Side-chain swaps in an antibody Fv modeled against a Streptomyces CdiI immunity protein domain-containing protein

The target is a CdiI immunity protein domain-containing protein from Streptomyces, possibly a single domain of it.

Target sequence: MAENVQADPRFRNFFRAYLDLERGYENTGHLRRTLWSFRESYVALIRSGFEQIMSDGDFGIAEYERLTDIEFPDRETLHAYLRDMYDYLFGDAPEQPMPPG

Starting heavy (HC) and light (LC) variable domains, each numbered sequentially: VH: EVQLQESGPSLVKPSQTLSLTCSVTGDSITDGFWSWIRKFPGNKLEYMGYILSPESIYYHPSLKSRISITRDTSKNQYYLQLNSVTTEDTATYYCARGISSYWGQGTSVTVSS VL: DIVLTQSPATLSVTPGDSVSLSCRASQSVFFNLHWYQQKSHESPRLLIKYIDTLMSGIPSRFSGSGSGTDFTLSINSVETEDFGMYFCQQSSLFQITFGGGTKLEIK

Computed backbone of the complex, before any changes:
């Protein structure tokens, strides 16, 4: 069985440090650079964790709210945000996405 | 709009170092992934690497021993240096923003005696 | 290394035909599969990212589908400007690779 990265404290702490209710609405323009300043193994862990939660058909708004205290209106909106965040952190999107409202 | 333009020599002799420049306008290179990609004769594409910052650089494993990607943020330029070239390095070289969302027009480089 | 195998190598069609281009990965790339078009004397253009997300400005006749190891680019009613090379690219992990391409040409 693949390692359960979404339960890993380091993955969960990434959300609490940068993407929770207090910080998820900030757009400093530095989060991608901050993530990539860590060791390669940590960057890989965060990437793997995003891939797991985005591929999990059962990962939804209740689980995300428990992690971040941010309410999303529906699962579709949450997964669009997570895809945009993945593209920002690991892809070519120029700006960090914002949670709703 | 982001625009990228490659410049450098079109002919390099074997065993020399290939040096290319990507000049970027319409965005700052201080953030984001700034890449080099090449297309061989026969339409094969190879992702060579990227730079995000001086501390965060990726090189394709097959090139790691002889490739260097650097940047000069004051000129908004980033650079490819490929050491010890052979005729197998003959290709069109592209600079690109992100993993591949914006591409330069490409510069043809021939490695020949 | 993750190998992307595109088929067919060449696809000869008449404008108005609908076509599907295949890309198969040697191991799962999750959703990290992207499609590019390259016309003669032009730079590659990103058409679709993450399997099925159509880039701004790309005609709706283009669509992507698939999962894991098997991916498809579909063009509904090919137009004359669509002829050229099509590449898939995977960006899973830190190793980024391209497929060998499919040439779409006029019959």
């Amino acid at each position: 069985m693949a390692e359960n990265v979404q339960a890993d404290p380091r993955f969960r702490n990434f959300f609490r440090a940068y993407l929770d209710l207090e910080r998820g609405y900030e757009n400093t323009g530095h989060l991608r650079r901050t993530l990539w300043s860590f060791r390669e193994s940590y960057v890989a862990l965060i990437r793997s964790g995003f891939e797991q939660i985005m591929s999990d058909g059962d990962f939804g708004i209740a689980e995300y709210e428990r992690l971040t205290d941010i309410e999303f209106p529906d699962r579709e909106t949450l997964h669009a945000y997570l895809r945009d965040m993945y593209d920002y952190l690991f892809g070519d999107a120029p700006e960090q996405p914002m949670p709703p409202g | 709009e982001v625009q990228l333009q490659e410049s450098g020599p079109s002919l390099v002799k074997p065993s020399q170092t290939l040096s290319l420049t990507c000049s970027v306008t319409g965005d700052s290179i201080t953030d984001g992934f700034w890449s080099w990609i090449r297309k061989f004769p026969g339409n094969k594409l190879e992702y060579m690497g990227y730079i995000l910052s001086p501390e965060s650089i990726y090189y394709h494993p097959s090139l790691k021993s002889r490739i260097s990607i650097t940047r000069d943020t004051s000129k908004n330029q980033y650079y490819l240096q490929l050491n010890s070239v052979t005729t197998e390095d003959t290709a069109t070289y592209y600079c690109a923003r992100g993993i591949s969302s914006y591409w330069g027009q490409g510069t043809s480089v021939t490695v020949s005696s | 290394d993750i190998v992307l195998t595109q088929s067919p190598a060449t696809l000869s069609v008449t404008p108005g035909d609908s076509v599907s281009l295949s890309c198969r990965a040697s191991q799962s790339v999750f959703f990290n599969l992207h499609w590019y078009q390259q016309k003669s004397h032009e730079s590659p253009r990103l058409l679709i990212k993450y399997i099925d997300t159509l880039m701004s400005g790309i005609p709706s006749r283009f669509s992507g589908s698939g999962s894991g190891t098997d991916f498809t680019l579909s063009i509904n009613s090919v137009e004359t400007e669509d002829f050229g090379m099509y590449f898939c690219q995977q960006s899973s992990l830190f190793q980024i690779t391209f497929g060998g391409g499919t040439k779409l040409e006029i019959k």

All structures and binding effects described here are computed, and none has been tested by experiment.

Trial 1 swaps N to T at LC position 32 and L to Q at LC position 93. LC N32 hydrogen-bonds to target E51 and Y86, and the LC L93 backbone to target R47. The pair is predicted to be beneficial and becomes the working design. LC T32 rests against the same two residues without those bonds, while LC Q93 only grazes R47. A compact side chain may fit better at 32, but neither swap can be credited alone.

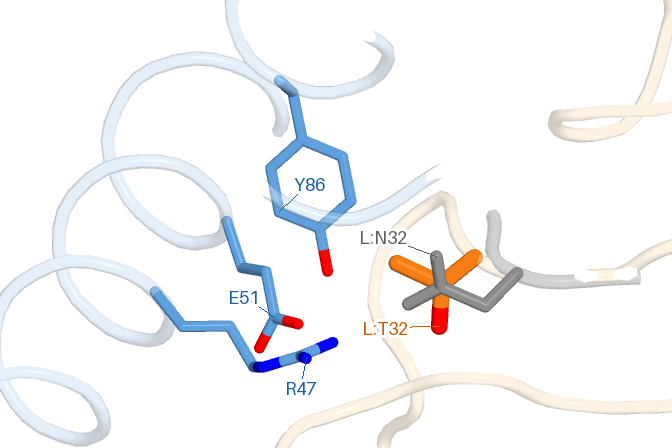
N to T at LC position 32 (old side chain gray, new orange), with target R47, E51 and Y86 in blue. Here and below, any dashes link polar atoms that lie close in one sampled model; the text counts only contacts that most of the models share.

Trial 2 swaps T to Q at HC position 30, which brushes target R33, and S to Y at LC position 92, which brushes target R47 and E51. The result is a large predicted loss. LC Y92 leans on E51, but HC Q30 finds no lasting partner, and HC D31 and F33 both lose target R32. The added bulk may unsettle the neighboring contacts.

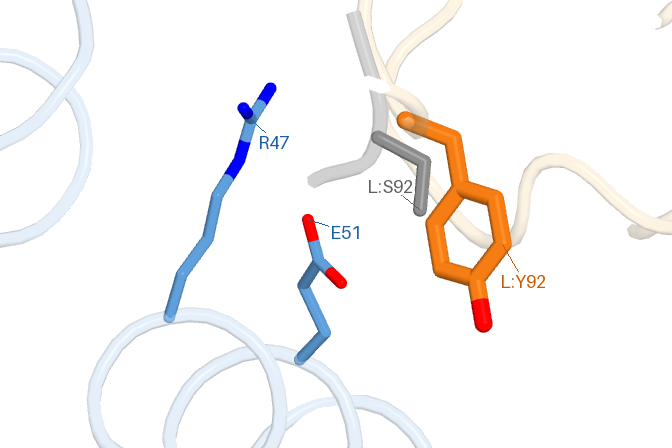
S to Y at LC position 92, with target R47 and E51.

Trial 3 swaps R to Y at HC position 97, where the arginine hydrogen-bonds to the backbone of target D92. This is predicted to be neutral and is not kept. Tyrosine retains the bond and lies against D92, suggesting that positive charge is dispensable here at this stage.

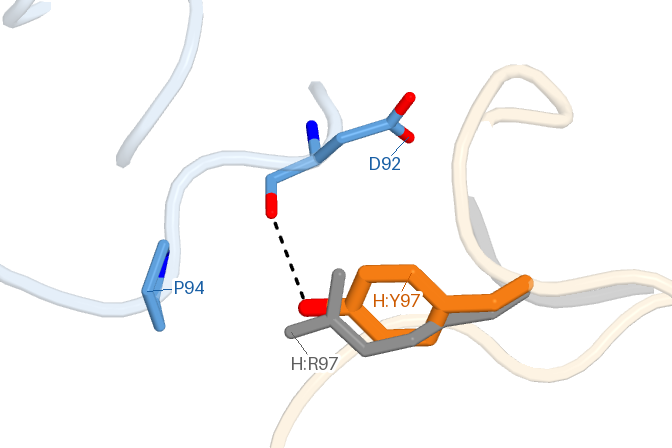
R to Y at HC position 97, with target D92 and P94.

Trial 4 swaps F to Y at HC position 33 and F to N at LC position 30. The HC ring contacts target R32, W36, L89 and F90, and the LC ring target E51 and Q52. The variant is predicted to bind much more weakly. HC Y33 makes only glancing contact with target R47 and F90, and LC N30 trades its packing for a hydrogen bond to target S55. The tyrosine hydroxyl may be hard to accommodate in a largely nonpolar site, though either swap could be responsible.

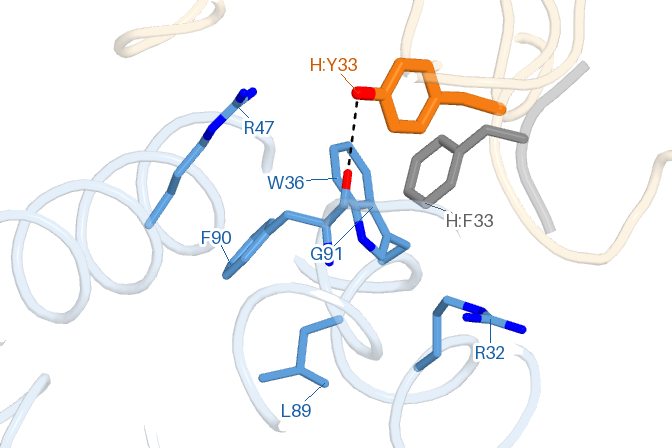
F to Y at HC position 33, with target R32, W36, R47, L89, F90 and G91.

Trial 5 swaps G to I at HC position 98, which scarcely reaches target G91 and D92. The swap is predicted to boost binding and joins the working design. Isoleucine settles against both residues as HC I99 lets go of them, and HC R97 exchanges its backbone bond for a salt bridge to D92. The branched side chain probably fills space beside this target loop and may steady CDR-H3.

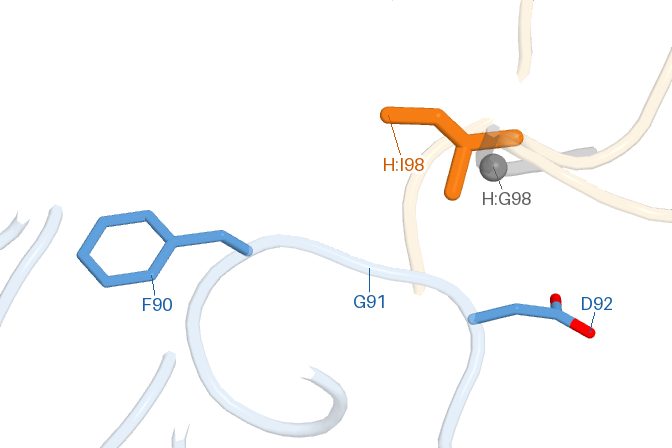
G to I at HC position 98, with target F90, G91 and D92.

Trial 6 swaps F to I at HC position 33, which touches target R32, W36 and F90, and F to Y at LC position 30, which touches target E51 and Q52. The combination is inferior by the score. LC Y30 preserves its contacts, but HC I33 keeps only W36, and the salt bridge from HC D31 to R32 disappears. The likelier culprit is isoleucine, which lacks the reach of a ring.

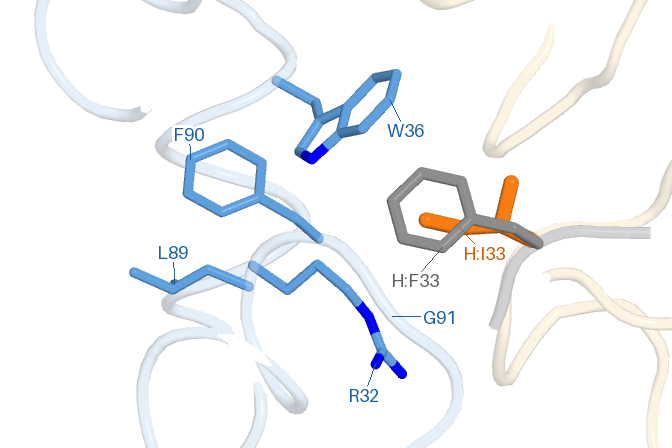
F to I at HC position 33, with target R32, W36, L89, F90 and G91.

Trial 7 swaps Y to F at HC position 50 and F to N at LC position 94. HC Y50 skims target W36 and R47, while LC F94 lies across target W36, E40, V43 and A44. The pair gives a predicted gain and enters the working design. HC F50 now sits against W36, and LC N94 still touches W36 while hydrogen-bonding to R47. Together they plausibly give the tryptophan a nonpolar neighbor and the arginine a polar one, although their shares are unresolved.

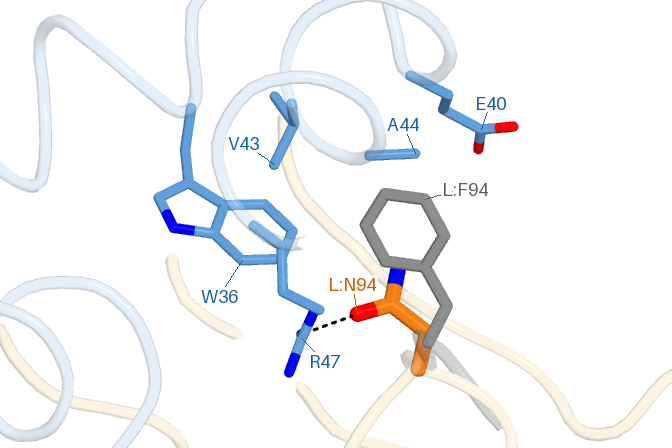
F to N at LC position 94, with target W36, E40, V43, A44 and R47.

Trial 8 swaps F to K at LC position 30, whose ring covers target E51 and Q52. This is predicted to be strongly deleterious. Lysine touches E51 without forming a salt bridge and loses Q52. The LC S91 backbone also loses its bond to target Y86, and LC N94 leaves target W36. A broad ring appears more useful here than a complementary charge.

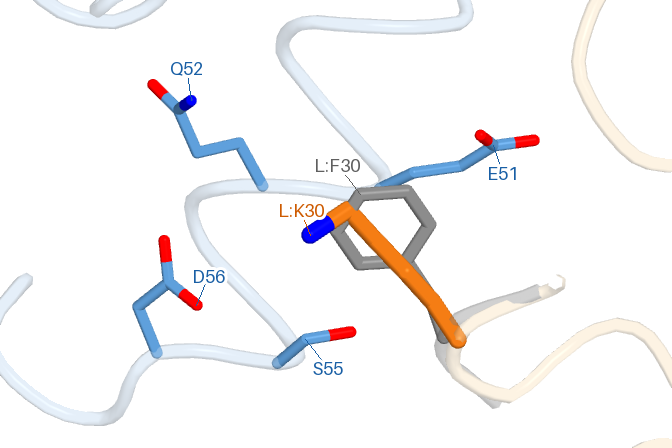
F to K at LC position 30, with target E51, Q52, S55 and D56.

Trial 9 swaps S to G at HC position 53, marginally in contact with target R33, and S to D at LC position 91, whose backbone hydrogen-bonds to target R47 and Y86. Predicted binding is greatly diminished. HC G53 has no persistent contact. LC D91 gains a salt bridge to R47 but loses the Y86 bond, and LC D52 loses its salt bridge to target R83. Burying a carboxylate may cost more than the new pairing returns, or glycine may loosen CDR-H2.

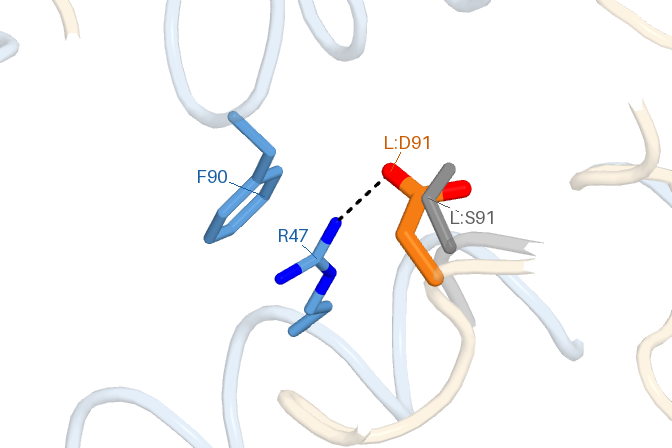
S to D at LC position 91, with target R47 and F90.

Trial 10 swaps I to G at HC position 98 and T to N at LC position 32, restoring the starting residues. HC I98 contacts target G91 and D92, and LC T32 target E51 and Y86. The variant is far inferior by the score. LC N32 recovers its hydrogen bonds, but HC G98 hardly meets the target and HC R97 loses its salt bridge to D92. This agrees with trial 5 on the value of isoleucine, without isolating position 32.

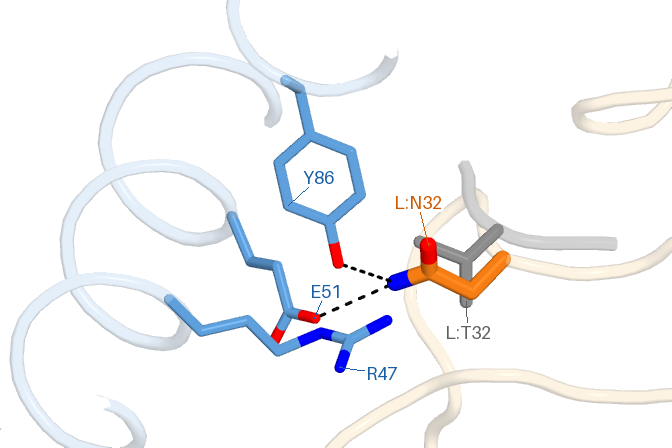
T to N at LC position 32, with target R47, E51 and Y86.

Trial 11 swaps F to I at HC position 33 and T to Q at LC position 32. HC F33 nestles among target R32, W36, L89, F90 and G91, and LC T32 adjoins target E51 and Y86. A large predicted loss follows. The model cannot place the antibody reliably, so no new contacts can be read. Altering central residues on both chains may simply be too disruptive.

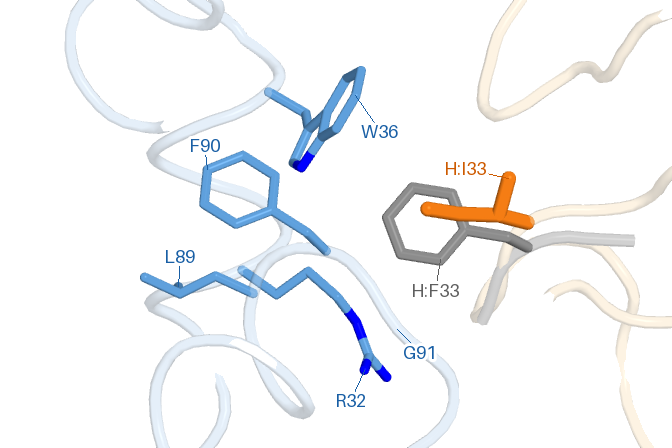
F to I at HC position 33, with target R32, W36, L89, F90 and G91.

Trial 12 swaps F to I at HC position 50, which abuts target W36, and S to T at HC position 53, at the fringe of target R33. The pair is predicted to bind more weakly. HC T53 remains peripheral, while HC I50 and LC N94 both lose W36. Isoleucine is probably too short to replace the ring.

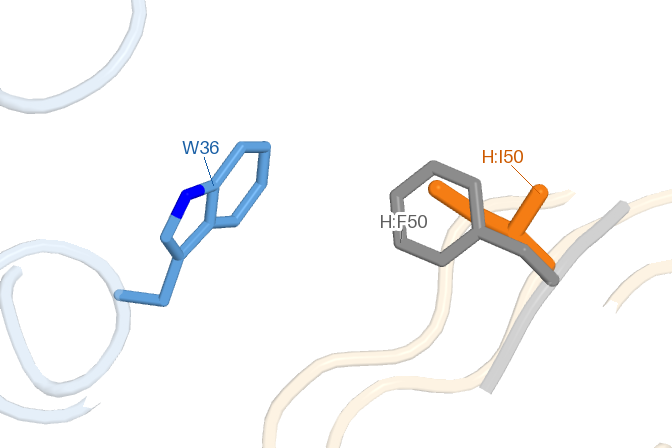
F to I at HC position 50, with target W36.

Trial 13 swaps E to R at HC position 55, which has no consistent target partner, and Q to K at LC position 93, which grazes target R47. The swaps are predicted to diminish binding sharply. HC R55 brushes target S37, LC K93 brushes R47 and target E51, and the antibody shifts on the target. Extra positive charge may be unwelcome near target R32, R33 and R47, though these faint contacts do not establish that.

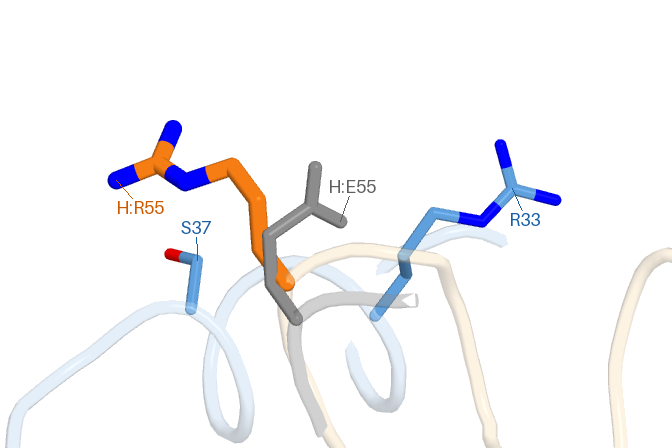
E to R at HC position 55, with target R33 and S37.

Trial 14 swaps L to M at HC position 52, next to target W36. This is predicted to be deleterious. Methionine extends to target R32 and R33 as well, but LC N94 loses W36 and LC S91 loses its bond to target Y86. The wider reach apparently does not offset these changes or the cost of ordering a more flexible side chain.

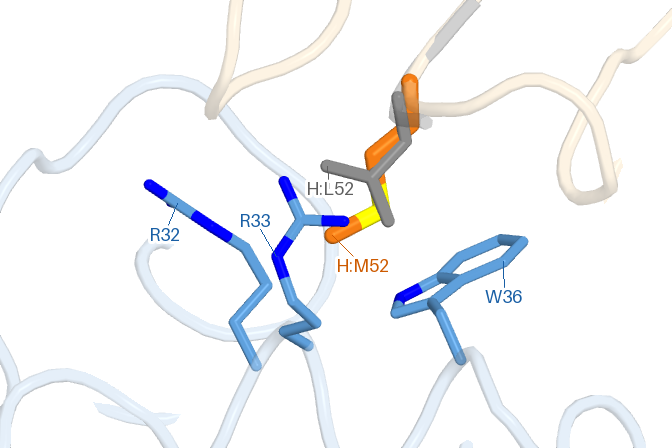
L to M at HC position 52, with target R32, R33 and W36.

Trial 15 swaps R to Q at HC position 97 and S to D at HC position 100. Both old residues touch target D92, the arginine through a salt bridge. The variant is predicted to bind far more weakly. HC Q97 keeps contact without the charge pairing, and HC D100 puts a carboxylate near D92, likely replacing attraction with repulsion.

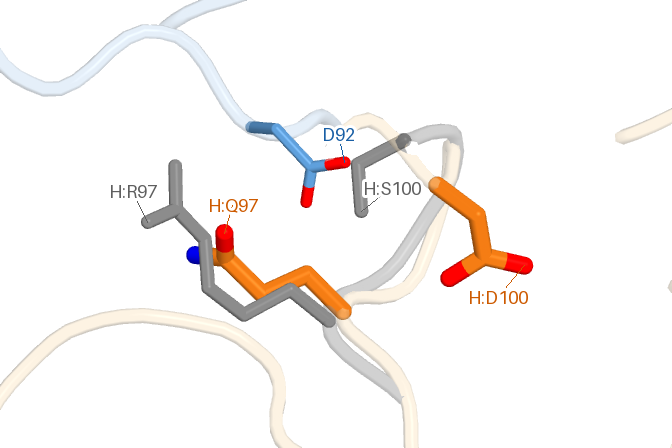
R to Q at HC position 97 and S to D at HC position 100, with target D92.

Trial 16 swaps only S to D at HC position 100, beside target D92. The predicted loss is again large. The aspartates lie close together, HC R97 loses its salt bridge, and HC I98 leaves target G91. This swap suffices for a large loss, probably through repulsion, so the cost of glutamine at HC position 97 remains unknown.

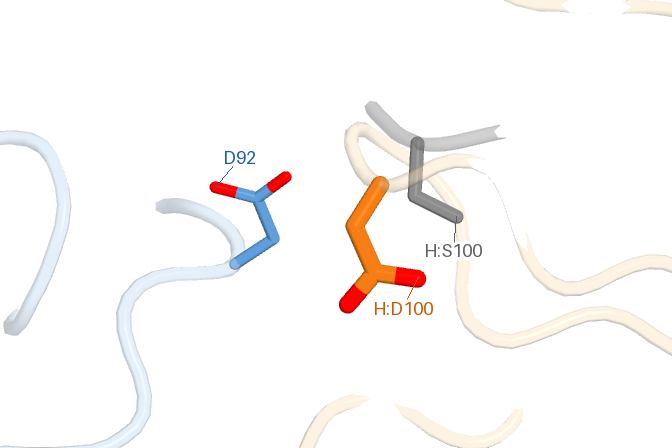
S to D at HC position 100, with target D92.

Trial 17 swaps N to E at LC position 94, which touches target W36 and hydrogen-bonds to target R47. It is inferior by the score. Glutamate meets target A44 instead of pairing with R47, and LC S91 loses its backbone bonds to R47 and target Y86. The longer side chain seems poorly placed to use its charge.

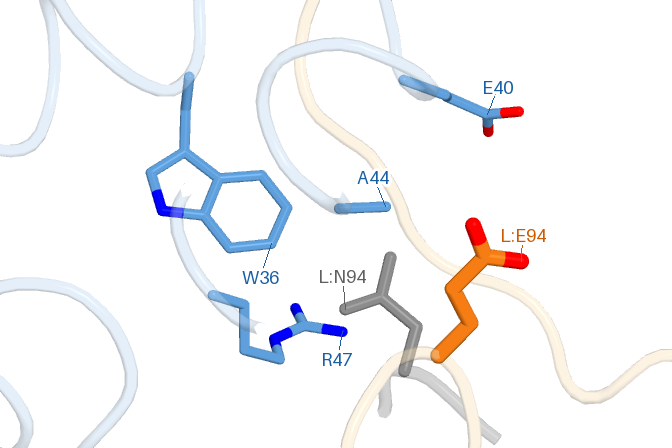
N to E at LC position 94, with target W36, E40, A44 and R47.

The best design is therefore that of trial 7, carrying HC F50 and I98 and LC T32, Q93 and N94. Its interface is modeled with confidence, and it is predicted to bind much more tightly than the starting design.

Final sequences: VH: EVQLQESGPSLVKPSQTLSLTCSVTGDSITDGFWSWIRKFPGNKLEYMGFILSPESIYYHPSLKSRISITRDTSKNQYYLQLNSVTTEDTATYYCARIISSYWGQGTSVTVSS VL: DIVLTQSPATLSVTPGDSVSLSCRASQSVFFTLHWYQQKSHESPRLLIKYIDTLMSGIPSRFSGSGSGTDFTLSINSVETEDFGMYFCQQSSQNQITFGGGTKLEIK

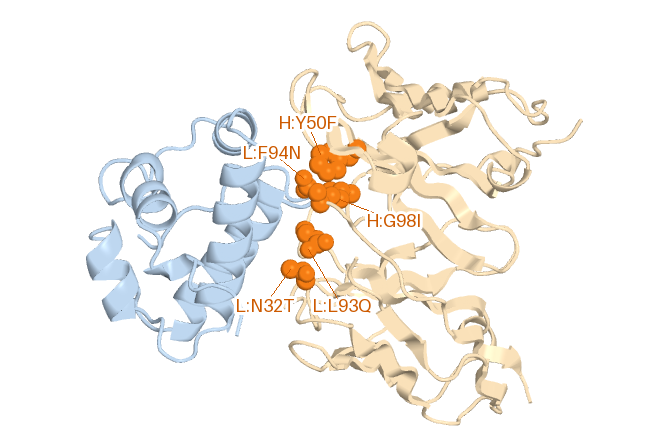
The final complex, with the target pale blue, the binder pale orange and side chains that differ from the start as orange spheres.

The predictions favor nonpolar side chains around target W36: phenylalanine at HC 33, which also reaches target L89 and F90, phenylalanine at HC 50 and leucine at HC 52. At target G91 and D92 they favor isoleucine at HC 98, with HC R97 and an uncharged HC S100 alongside. The target surface around E51 and Y86 appears to suit a ring at LC 30 and a compact LC T32, while target R47 is met by the neutral LC N94 and the LC S91 backbone. The support for LC T32, LC N94 and HC F50 comes partly or wholly from paired swaps. The model also retains aromatic contacts from LC F31 and Y50, and salt bridges from HC D31, LC K49 and LC D52 to target R32, D87 and R83, respectively, though none of these binder positions is varied.

The predictions disfavor an acid beside target D92, methionine at HC 52, and replacing the rings at HC 33, HC 50 or LC 30 with nonaromatic side chains. They also disfavor adding charge merely because an opposite charge is near, since the variants with LC K30, D91 or E94 are all predicted to bind more weakly.